Biochemist: How does a minibinder grip a surface where leucine, valine, methionine, proline and aromatic side chains lie right beside charged ones?

Structural biologist: It has to cover the nonpolar patches without stranding a charge away from water. That is the problem on this DUF3303 domain-containing protein from the TACK group. All the structures and binding outcomes here are computed, and none is measured.

Biochemist: The target sequence is: MARYLVLWRVNPAAPWPTDPSETLKLLEVMWATIDDLQKKGEIEEGGYFLDGNSGYAIVEGDGMDIFRQSNMFLPYMAGEIQEIITFEKAKEITKALLEAQIAATKK

The starting binder is: SLDFYDEYSPLQKKLFLLMAKFHARAYAKENGIDIPEEEFKSPAFLEKIEKALREASKDEEPGADISYFVKRAGAAAAQ

In silico complex, binder last:
């Protein structure tokens, strides 16, 4: 189990409907899908960037499950997925590495 | 192989139906196929889309490429 940052964006080349009511219907189902994943705890946090048509999600799970979830809206939304660690975990790892190097140089 | 379509939730099936429906309209337009607006909005067309989704899911593992099987289902239903 690991944590991932998903960066998603609207893909304007996808077959989005041109009728606003059809567009809203599709978006409402997408939003409901995201709400369901958040309710289940599969999405820890998410939101839009203020540029309008892109955003992020923080997700935790098995990498293949995350890959499937992050691609469920293709080609309407496209995304990038990066494995992440917390600032606190990164500090612990970095400190341990440098402490080992310090110990090695005193020998 | 197993039909994994029934493993999806009702919400995910609704998502797939809408995405495939709009793919079908785009496919028809690209290929000179006429789908009258009355037919496109009909319950019979949604049944055609759902049947196509079930057939497409038989060739894929769950989660392999959801957009690809939805795209194929839309193309099949447009014909």
């Amino acid at each position: 189990m690991a944590r991932y940052l998903v960066l998603w964006r609207v893909n304007p080349a996808a077959p989005w409907p041109t009728d606003p009511s059809e567009t809203l219907k599709l978006l409402e189902v997408m939003w409901a899908t995201i709400d369901d994943l958040q309710k289940k705890g599969e999405i820890e946090e998410g939101g839009y960037f203020l540029d309008g048509n892109s955003g992020y999600a923080i997700v935790e799970g098995d990498g293949m499950d995350i890959f499937r979830q992050s691609n469920m809206f293709l080609p309407y939304m496209a995304g990038e997925i990066q494995e992440i660690i917390t600032f606190e975990k990164a500090k612990e790892i970095t400190k341990a590495l440098l402490e080992a190097q310090i110990a090695a140089t005193k020998k | 192989s197993l039909d994994f379509y029934d493993e999806y939730s009702p919400l995910q099936k609704k998502l797939f139906l809408l995405m495939a429906k709009f793919h079908a309209r785009a496919y028809a337009k690209e290929n000179g196929i006429d789908i009258p607006e009355e037919e496109f909005k009909s319950p019979a067309f949604l049944e055609k889309i759902e049947k196509a989704l079930r057939e497409a899911s038989k060739d894929e593992e769950p989660g392999a490429d959801i957009s690809y099987f939805v795209k194929r289902a839309g193309a099949a239903a447009a014909q």

What happens with S67->Y? The binder's S67, in helix 4, rests against target L74.

Structural biologist: It is predicted to be tolerated, with no real gain, so the start remains the working design. Tyrosine reaches target P75 as well as L74, but that extra contact apparently adds little.

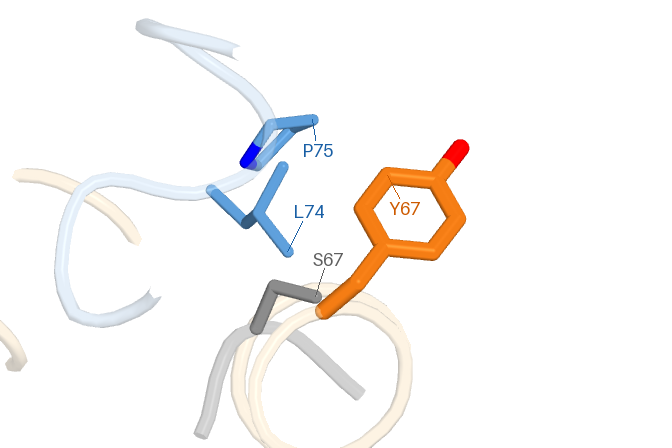
S67->Y beside target L74 and P75, with the old side chain gray, the new one orange and target residues blue. In every panel, a dashed line is a polar contact in that particular model; the text follows the consensus of the predictions, so the two can differ.

Biochemist: And F22->D? That binder phenylalanine, in helix 1, lies against target P17, E22 and L26.

Structural biologist: The predicted effect is strongly negative, and we keep F22. No reliable pose emerges. Aspartate probably fails to cover the proline and leucine, and it brings a like charge near target E22.

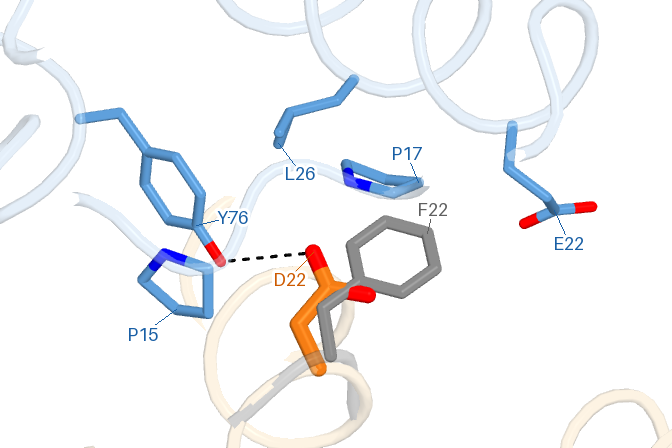
F22->D with target P15, P17, E22, L26 and Y76.

Biochemist: One turn earlier, binder L18 touches target K25, L26 and V29. What about L18->W?

Structural biologist: That is predicted to stabilize the complex, and it enters the working design. Tryptophan contacts only K25, while binder L15 gains target M30. The broad ring may suit the lysine's hydrocarbon stem, or the benefit may come from its neighbor settling differently.

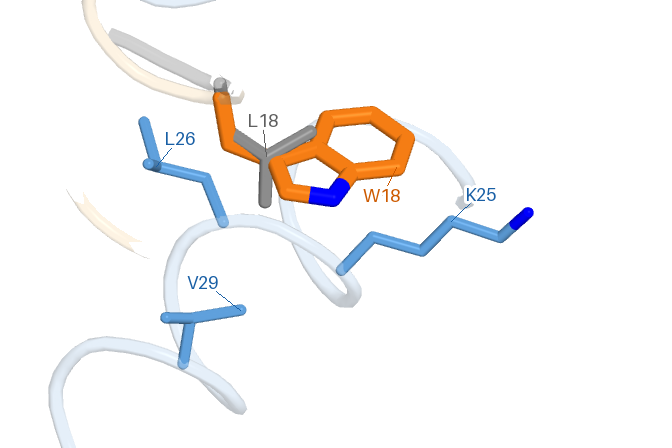
L18->W with target K25, L26 and V29.

Biochemist: Take L15->K, F22->Y and F40->L together. Binder L15 meets target V29, M30, M72 and F73, F22 covers P17, E22 and L26, and F40, in helix 2, grazes E22.

Structural biologist: The variant is predicted to be very damaging and is dropped. Its placement on the target is uncertain. Burying lysine among nonpolar residues is a plausible cause, but the three substitutions cannot be separated here.

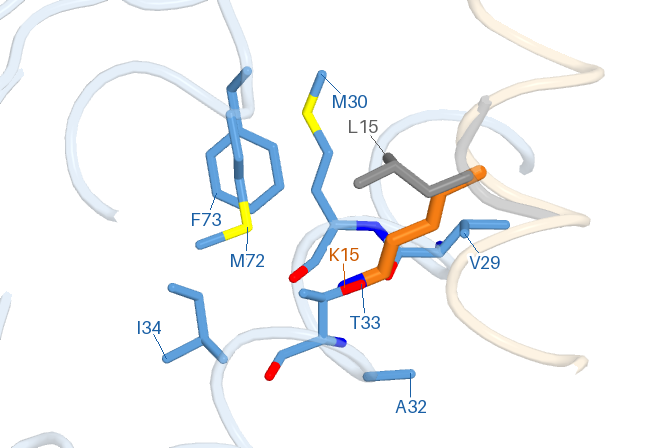
L15->K, overlaid on the earlier pose, with target V29, M30, A32, T33, I34, M72 and F73.

Biochemist: What does F22->P do to that spot against target P17, E22 and L26?

Structural biologist: It is predicted to boost binding greatly, so proline is carried forward. It sits against target P17 and Y76. Binder W18 gains target L26, binder K21 replaces R25 as the salt-bridge partner of target E22, and binder L15 loses target M72. Binder E37 now lies near the like charge of target D19 instead of E22. Proline usually strains a helix, but here its compact nonpolar ring, perhaps with a local bend, seems to let the surfaces fit better.

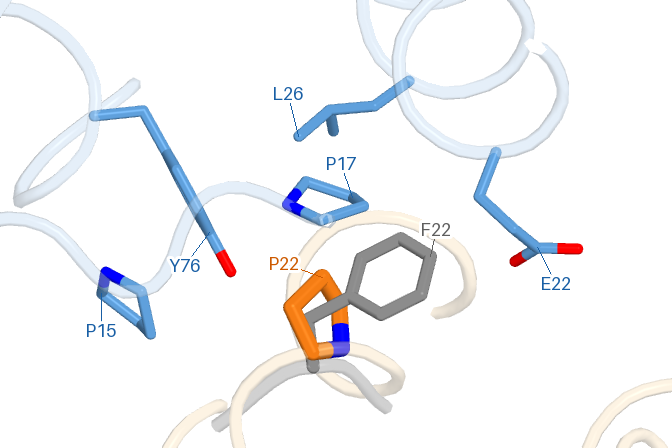
F22->P with target P15, P17, E22, L26 and Y76.

Biochemist: Binder K71, in helix 4, has no consistent contact with the target. How does K71->Q fare?

Structural biologist: The predicted effect is neutral, and the working design is unchanged. Glutamine makes no lasting contact either, so this charge seems to matter little.

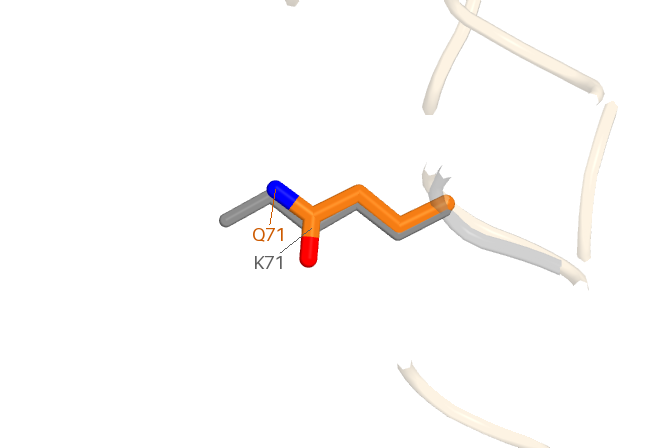
K71->Q, with no target residue close enough to draw.

Biochemist: What about L15->I, where the binder's leucine now touches target V29, M30 and F73?

Structural biologist: It is predicted to destabilize the complex severely, so leucine stays. There is no dependable pose to inspect. Isoleucine is just as hydrophobic but branches next to the backbone, which suggests that this patch selects for shape too.

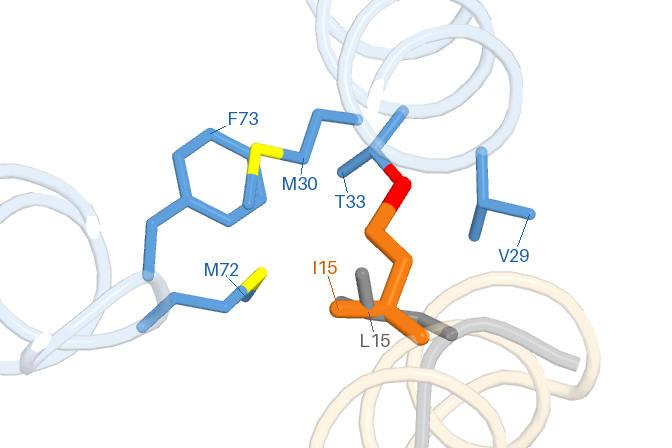
L15->I with target V29, M30, T33, M72 and F73.

Biochemist: And F69->Y? Binder F69, in helix 4, makes no regular target contact.

Structural biologist: It is predicted to be tolerated without benefit and is not adopted. Binder F40 settles against target E22, but the tyrosine itself stays off the interface, presumably leaving its hydroxyl little to contribute.

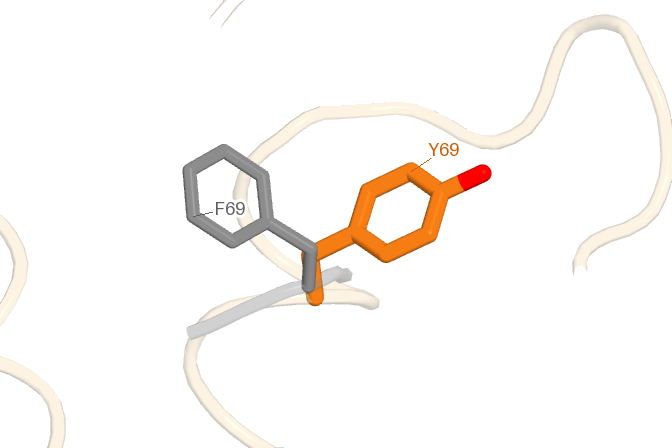
F69->Y, with no target residue within drawing range.

Biochemist: Consider L11->H, K41->Y and S67->V. Binder L11 lies on target A32, T33 and D36. K41 forms a salt bridge with target D19 and touches E22, and S67 meets L74.

Structural biologist: Together they are predicted to diminish binding sharply, and none is kept. The pose is unreliable. Losing the salt bridge or putting a polar ring in place of leucine could each be costly, though no single substitution can be blamed.

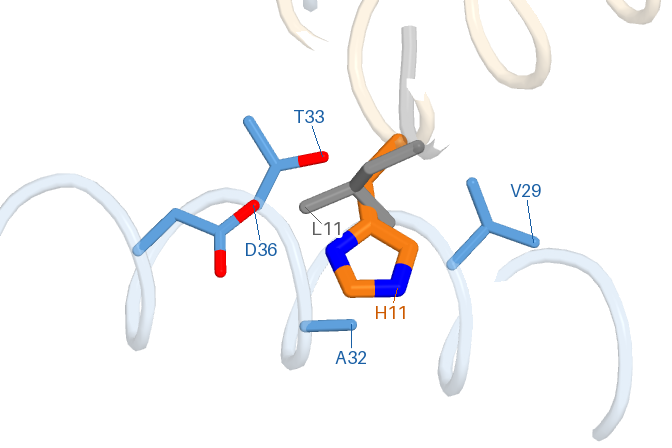
L11->H with target V29, A32, T33 and D36.

Biochemist: What of F40->L alone, given that binder F40 only brushes target E22?

Structural biologist: The predicted effect is heavily negative, and F40 remains. The binder has no well-defined placement. So faint a contact does not explain this, but the ring may support the binder's own fold.

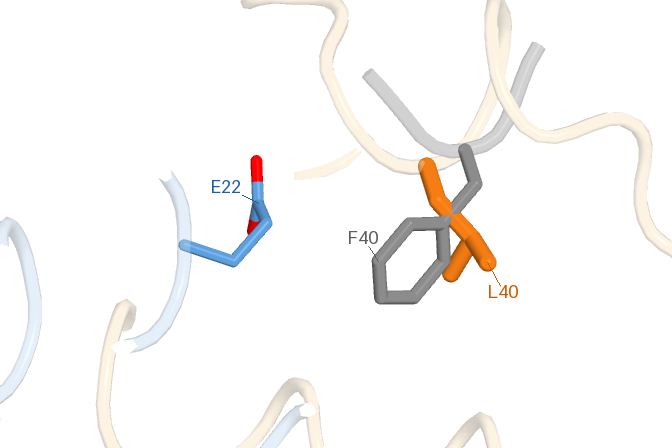
F40->L, overlaid on the earlier pose, with target E22.

Biochemist: And F40->N, at that same light contact with target E22?

Structural biologist: This is also predicted to be very damaging and is set aside. Again no trustworthy pose appears. Since neither a smaller hydrophobe nor an amide serves, aromatic bulk may be what counts.

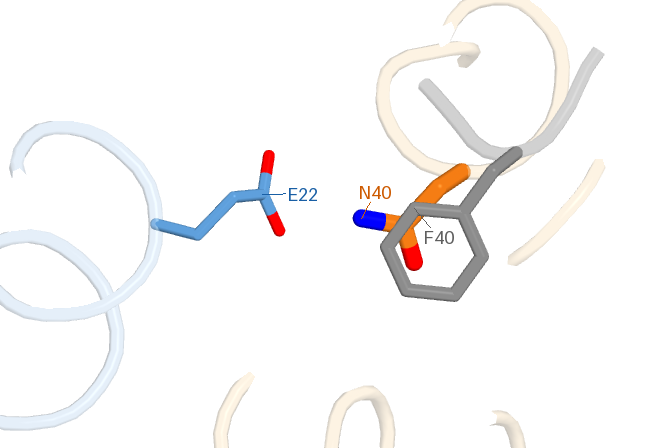
F40->N, overlaid on the earlier pose, with target E22.

Biochemist: Binder G63 sits in a loop and just reaches target R68. What does G63->E do?

Structural biologist: It is predicted to destabilize the complex greatly, so glycine stays. The pose is too uncertain to show any pairing with the arginine. The loop may need backbone angles that only glycine adopts easily.

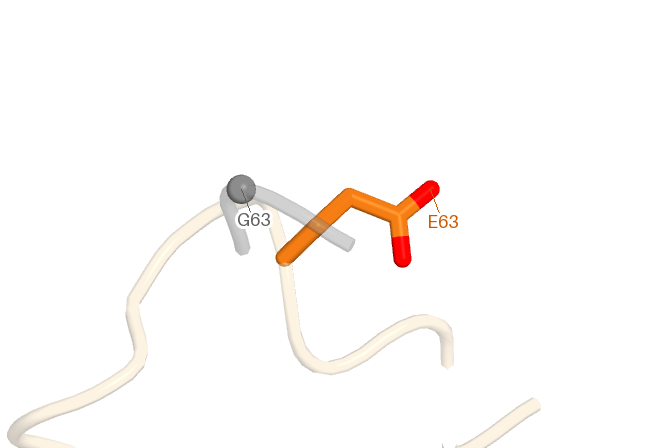
G63->E, overlaid on the earlier pose, with no target residue near enough to draw.

Biochemist: How about P22->D, F40->A and I66->L? Binder P22 contacts target P17 and Y76, F40 skims E22, and I66 touches M72.

Structural biologist: The combination is predicted to be highly damaging and goes no further. It yields no credible pose. Aspartate at binder position 22 and replacement of F40 have each fared badly before, so either might suffice, and I66->L cannot be judged.

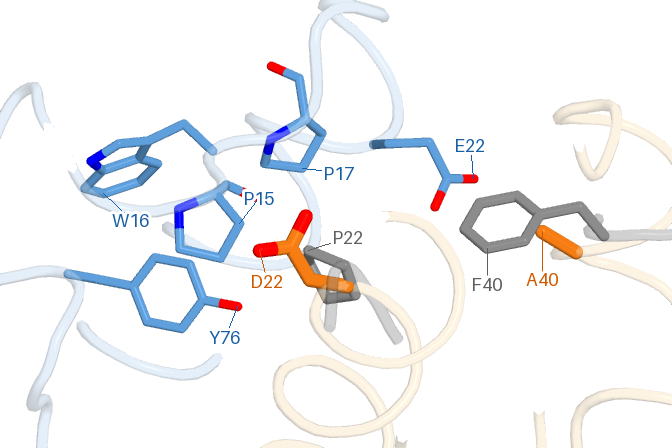
P22->D and F40->A, overlaid on the earlier pose, with target P15, W16, P17, E22 and Y76.

Biochemist: And L15->N, W18->E and K21->Q? Binder L15 covers target V29, M30 and F73, W18 lies on K25, L26 and V29, and K21 pairs with E22.

Structural biologist: They are predicted to diminish binding drastically, and the working design stands. No pose is convincing. Stripping nonpolar surface and a salt bridge from helix 1 probably accounts for it, in unknown shares.

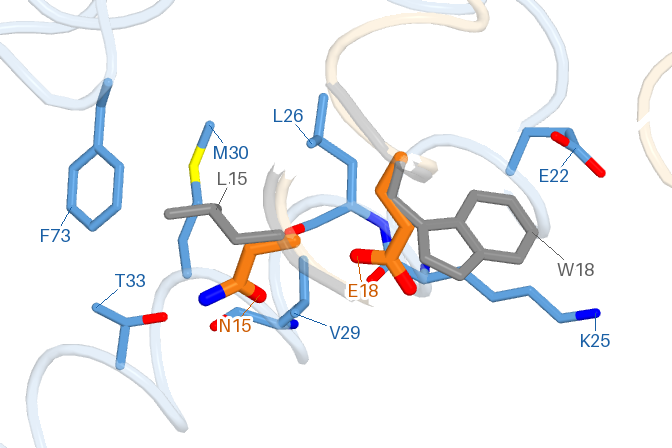
L15->N and W18->E, overlaid on the earlier pose, with target E22, K25, L26, V29, M30, T33 and F73.

Biochemist: What happens with P22->N, where the binder's proline meets target P17 and Y76?

Structural biologist: The predicted effect is strongly negative, so proline is retained. Asparagine keeps P17 but loses Y76, and binder W18 loses target L26. Binder Q12 and L15 gain target M72, and binder R25 pairs with target E22 again, without making up the difference. Even an uncharged polar group seems a poor match for these rings.

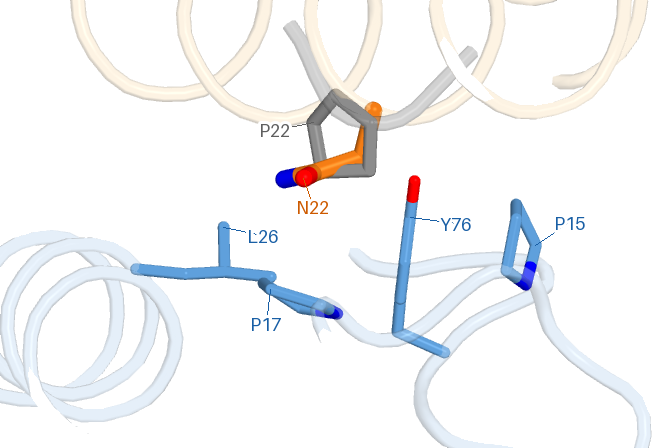
P22->N with target P15, P17, L26 and Y76.

Biochemist: Binder L11 rests on target A32, T33 and D36. What about L11->F?

Structural biologist: It is predicted to destabilize the complex badly, and we stay with leucine. The binder cannot be placed with confidence. A rigid, larger ring may not fit against this stretch of target helix.

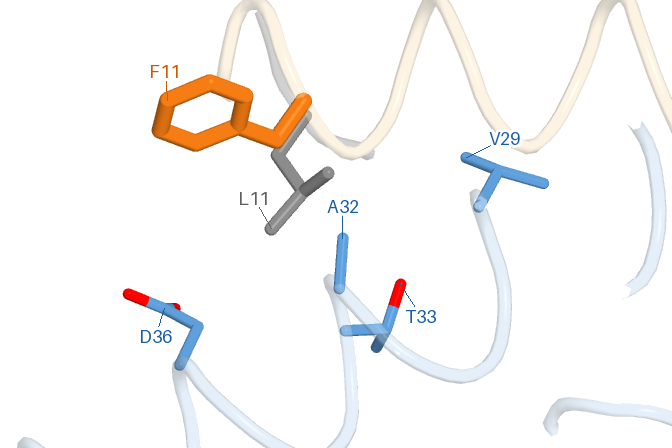
L11->F, overlaid on the earlier pose, with target V29, A32, T33 and D36.

Biochemist: Take Q12->E, H23->L and K71->Q. Binder H23 touches target P15 and P75, while Q12 and K71 have no stable target contacts.

Structural biologist: This variant is predicted to be advantageous and becomes the working design. Binder L23 adds target Y76 to those prolines, Q71 grazes L74 and P75, and E12 stays off the interface. Binder A26 gains target P15, F40 leans on target E22, and W18 trades target V29 for E22. Leucine among nonpolar rings is an appealing explanation, and K71->Q alone was neutral, but nothing isolates H23->L.

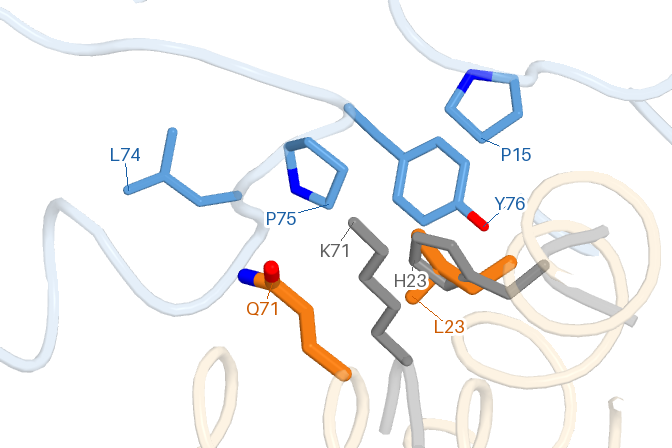
H23->L and K71->Q with target P15, L74, P75 and Y76.

Biochemist: And M19->K? Binder M19 lies against target F73 and Y76, with a backbone hydrogen bond to Y76.

Structural biologist: It is predicted to diminish binding greatly, so methionine stays. The pose shifts, and lysine hydrogen-bonds to the backbone of target N71, M72 and L74. Binder Y8 and L15 gain target M72, but W18 loses target E22, and P22 leaves target P17 and Y76 for P15. The new bonds probably cannot repay burying a charge and losing the aromatic contacts.

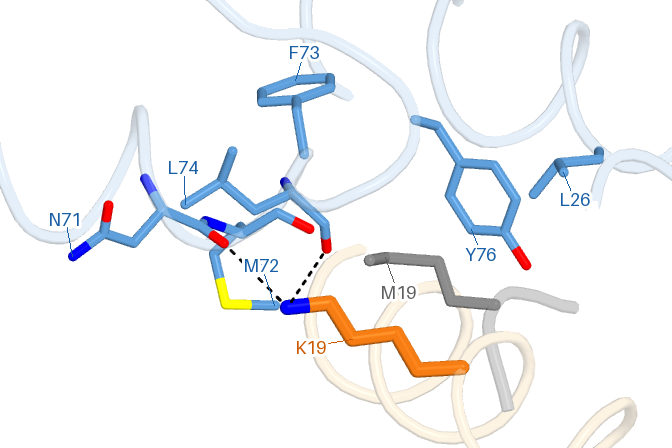
M19->K with target L26, N71, M72, F73, L74 and Y76.

Biochemist: Which design comes out best overall?

Structural biologist: The one carrying Q12->E, L18->W, F22->P, H23->L and K71->Q. It is predicted to bind far better than the start, and its interface is modelled with confidence.

Its sequence is: SLDFYDEYSPLEKKLFLWMAKPLARAYAKENGIDIPEEEFKSPAFLEKIEKALREASKDEEPGADISYFVQRAGAAAAQ

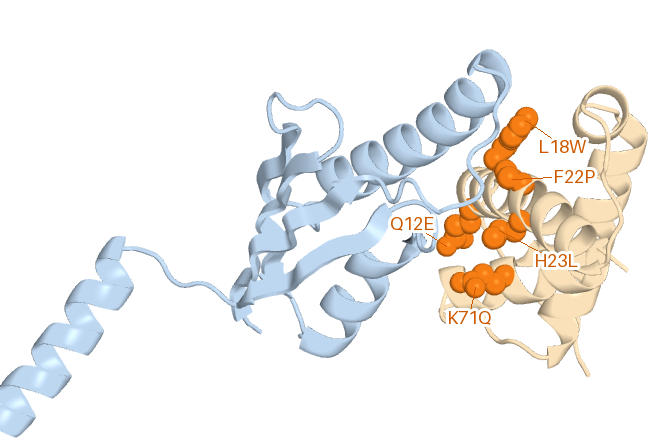
The whole final complex, with the target pale blue, the binder pale orange and side chains that differ from the start as orange spheres.

Biochemist: What does this target want from a binder?

Structural biologist: The predictions favor a closely fitted, mostly nonpolar face on binder helix 1. That means leucine at 11 against target A32 and D36, leucine at 15 against V29, M30 and F73, tryptophan at 18 over E22, K25 and L26, and methionine at 19 against F73 and Y76. Proline at binder position 22 suits target P17 and Y76. Leucine at 23 fits beside target P15, P75 and Y76, though its support comes from a combined variant.

Around that face, the favored design pairs binder K21 with target E22 and binder K41 with target D19, and rests binder I66 and S67 on target M72 and L74. It keeps F40 and G63, possibly for its own fold, while binder positions 67, 69 and 71 allow some variation. The predictions argue against a charge at 19, small polar residues at 22, isoleucine at 15 and phenylalanine at 11. Side-chain shape appears to matter here as much as hydrophobicity.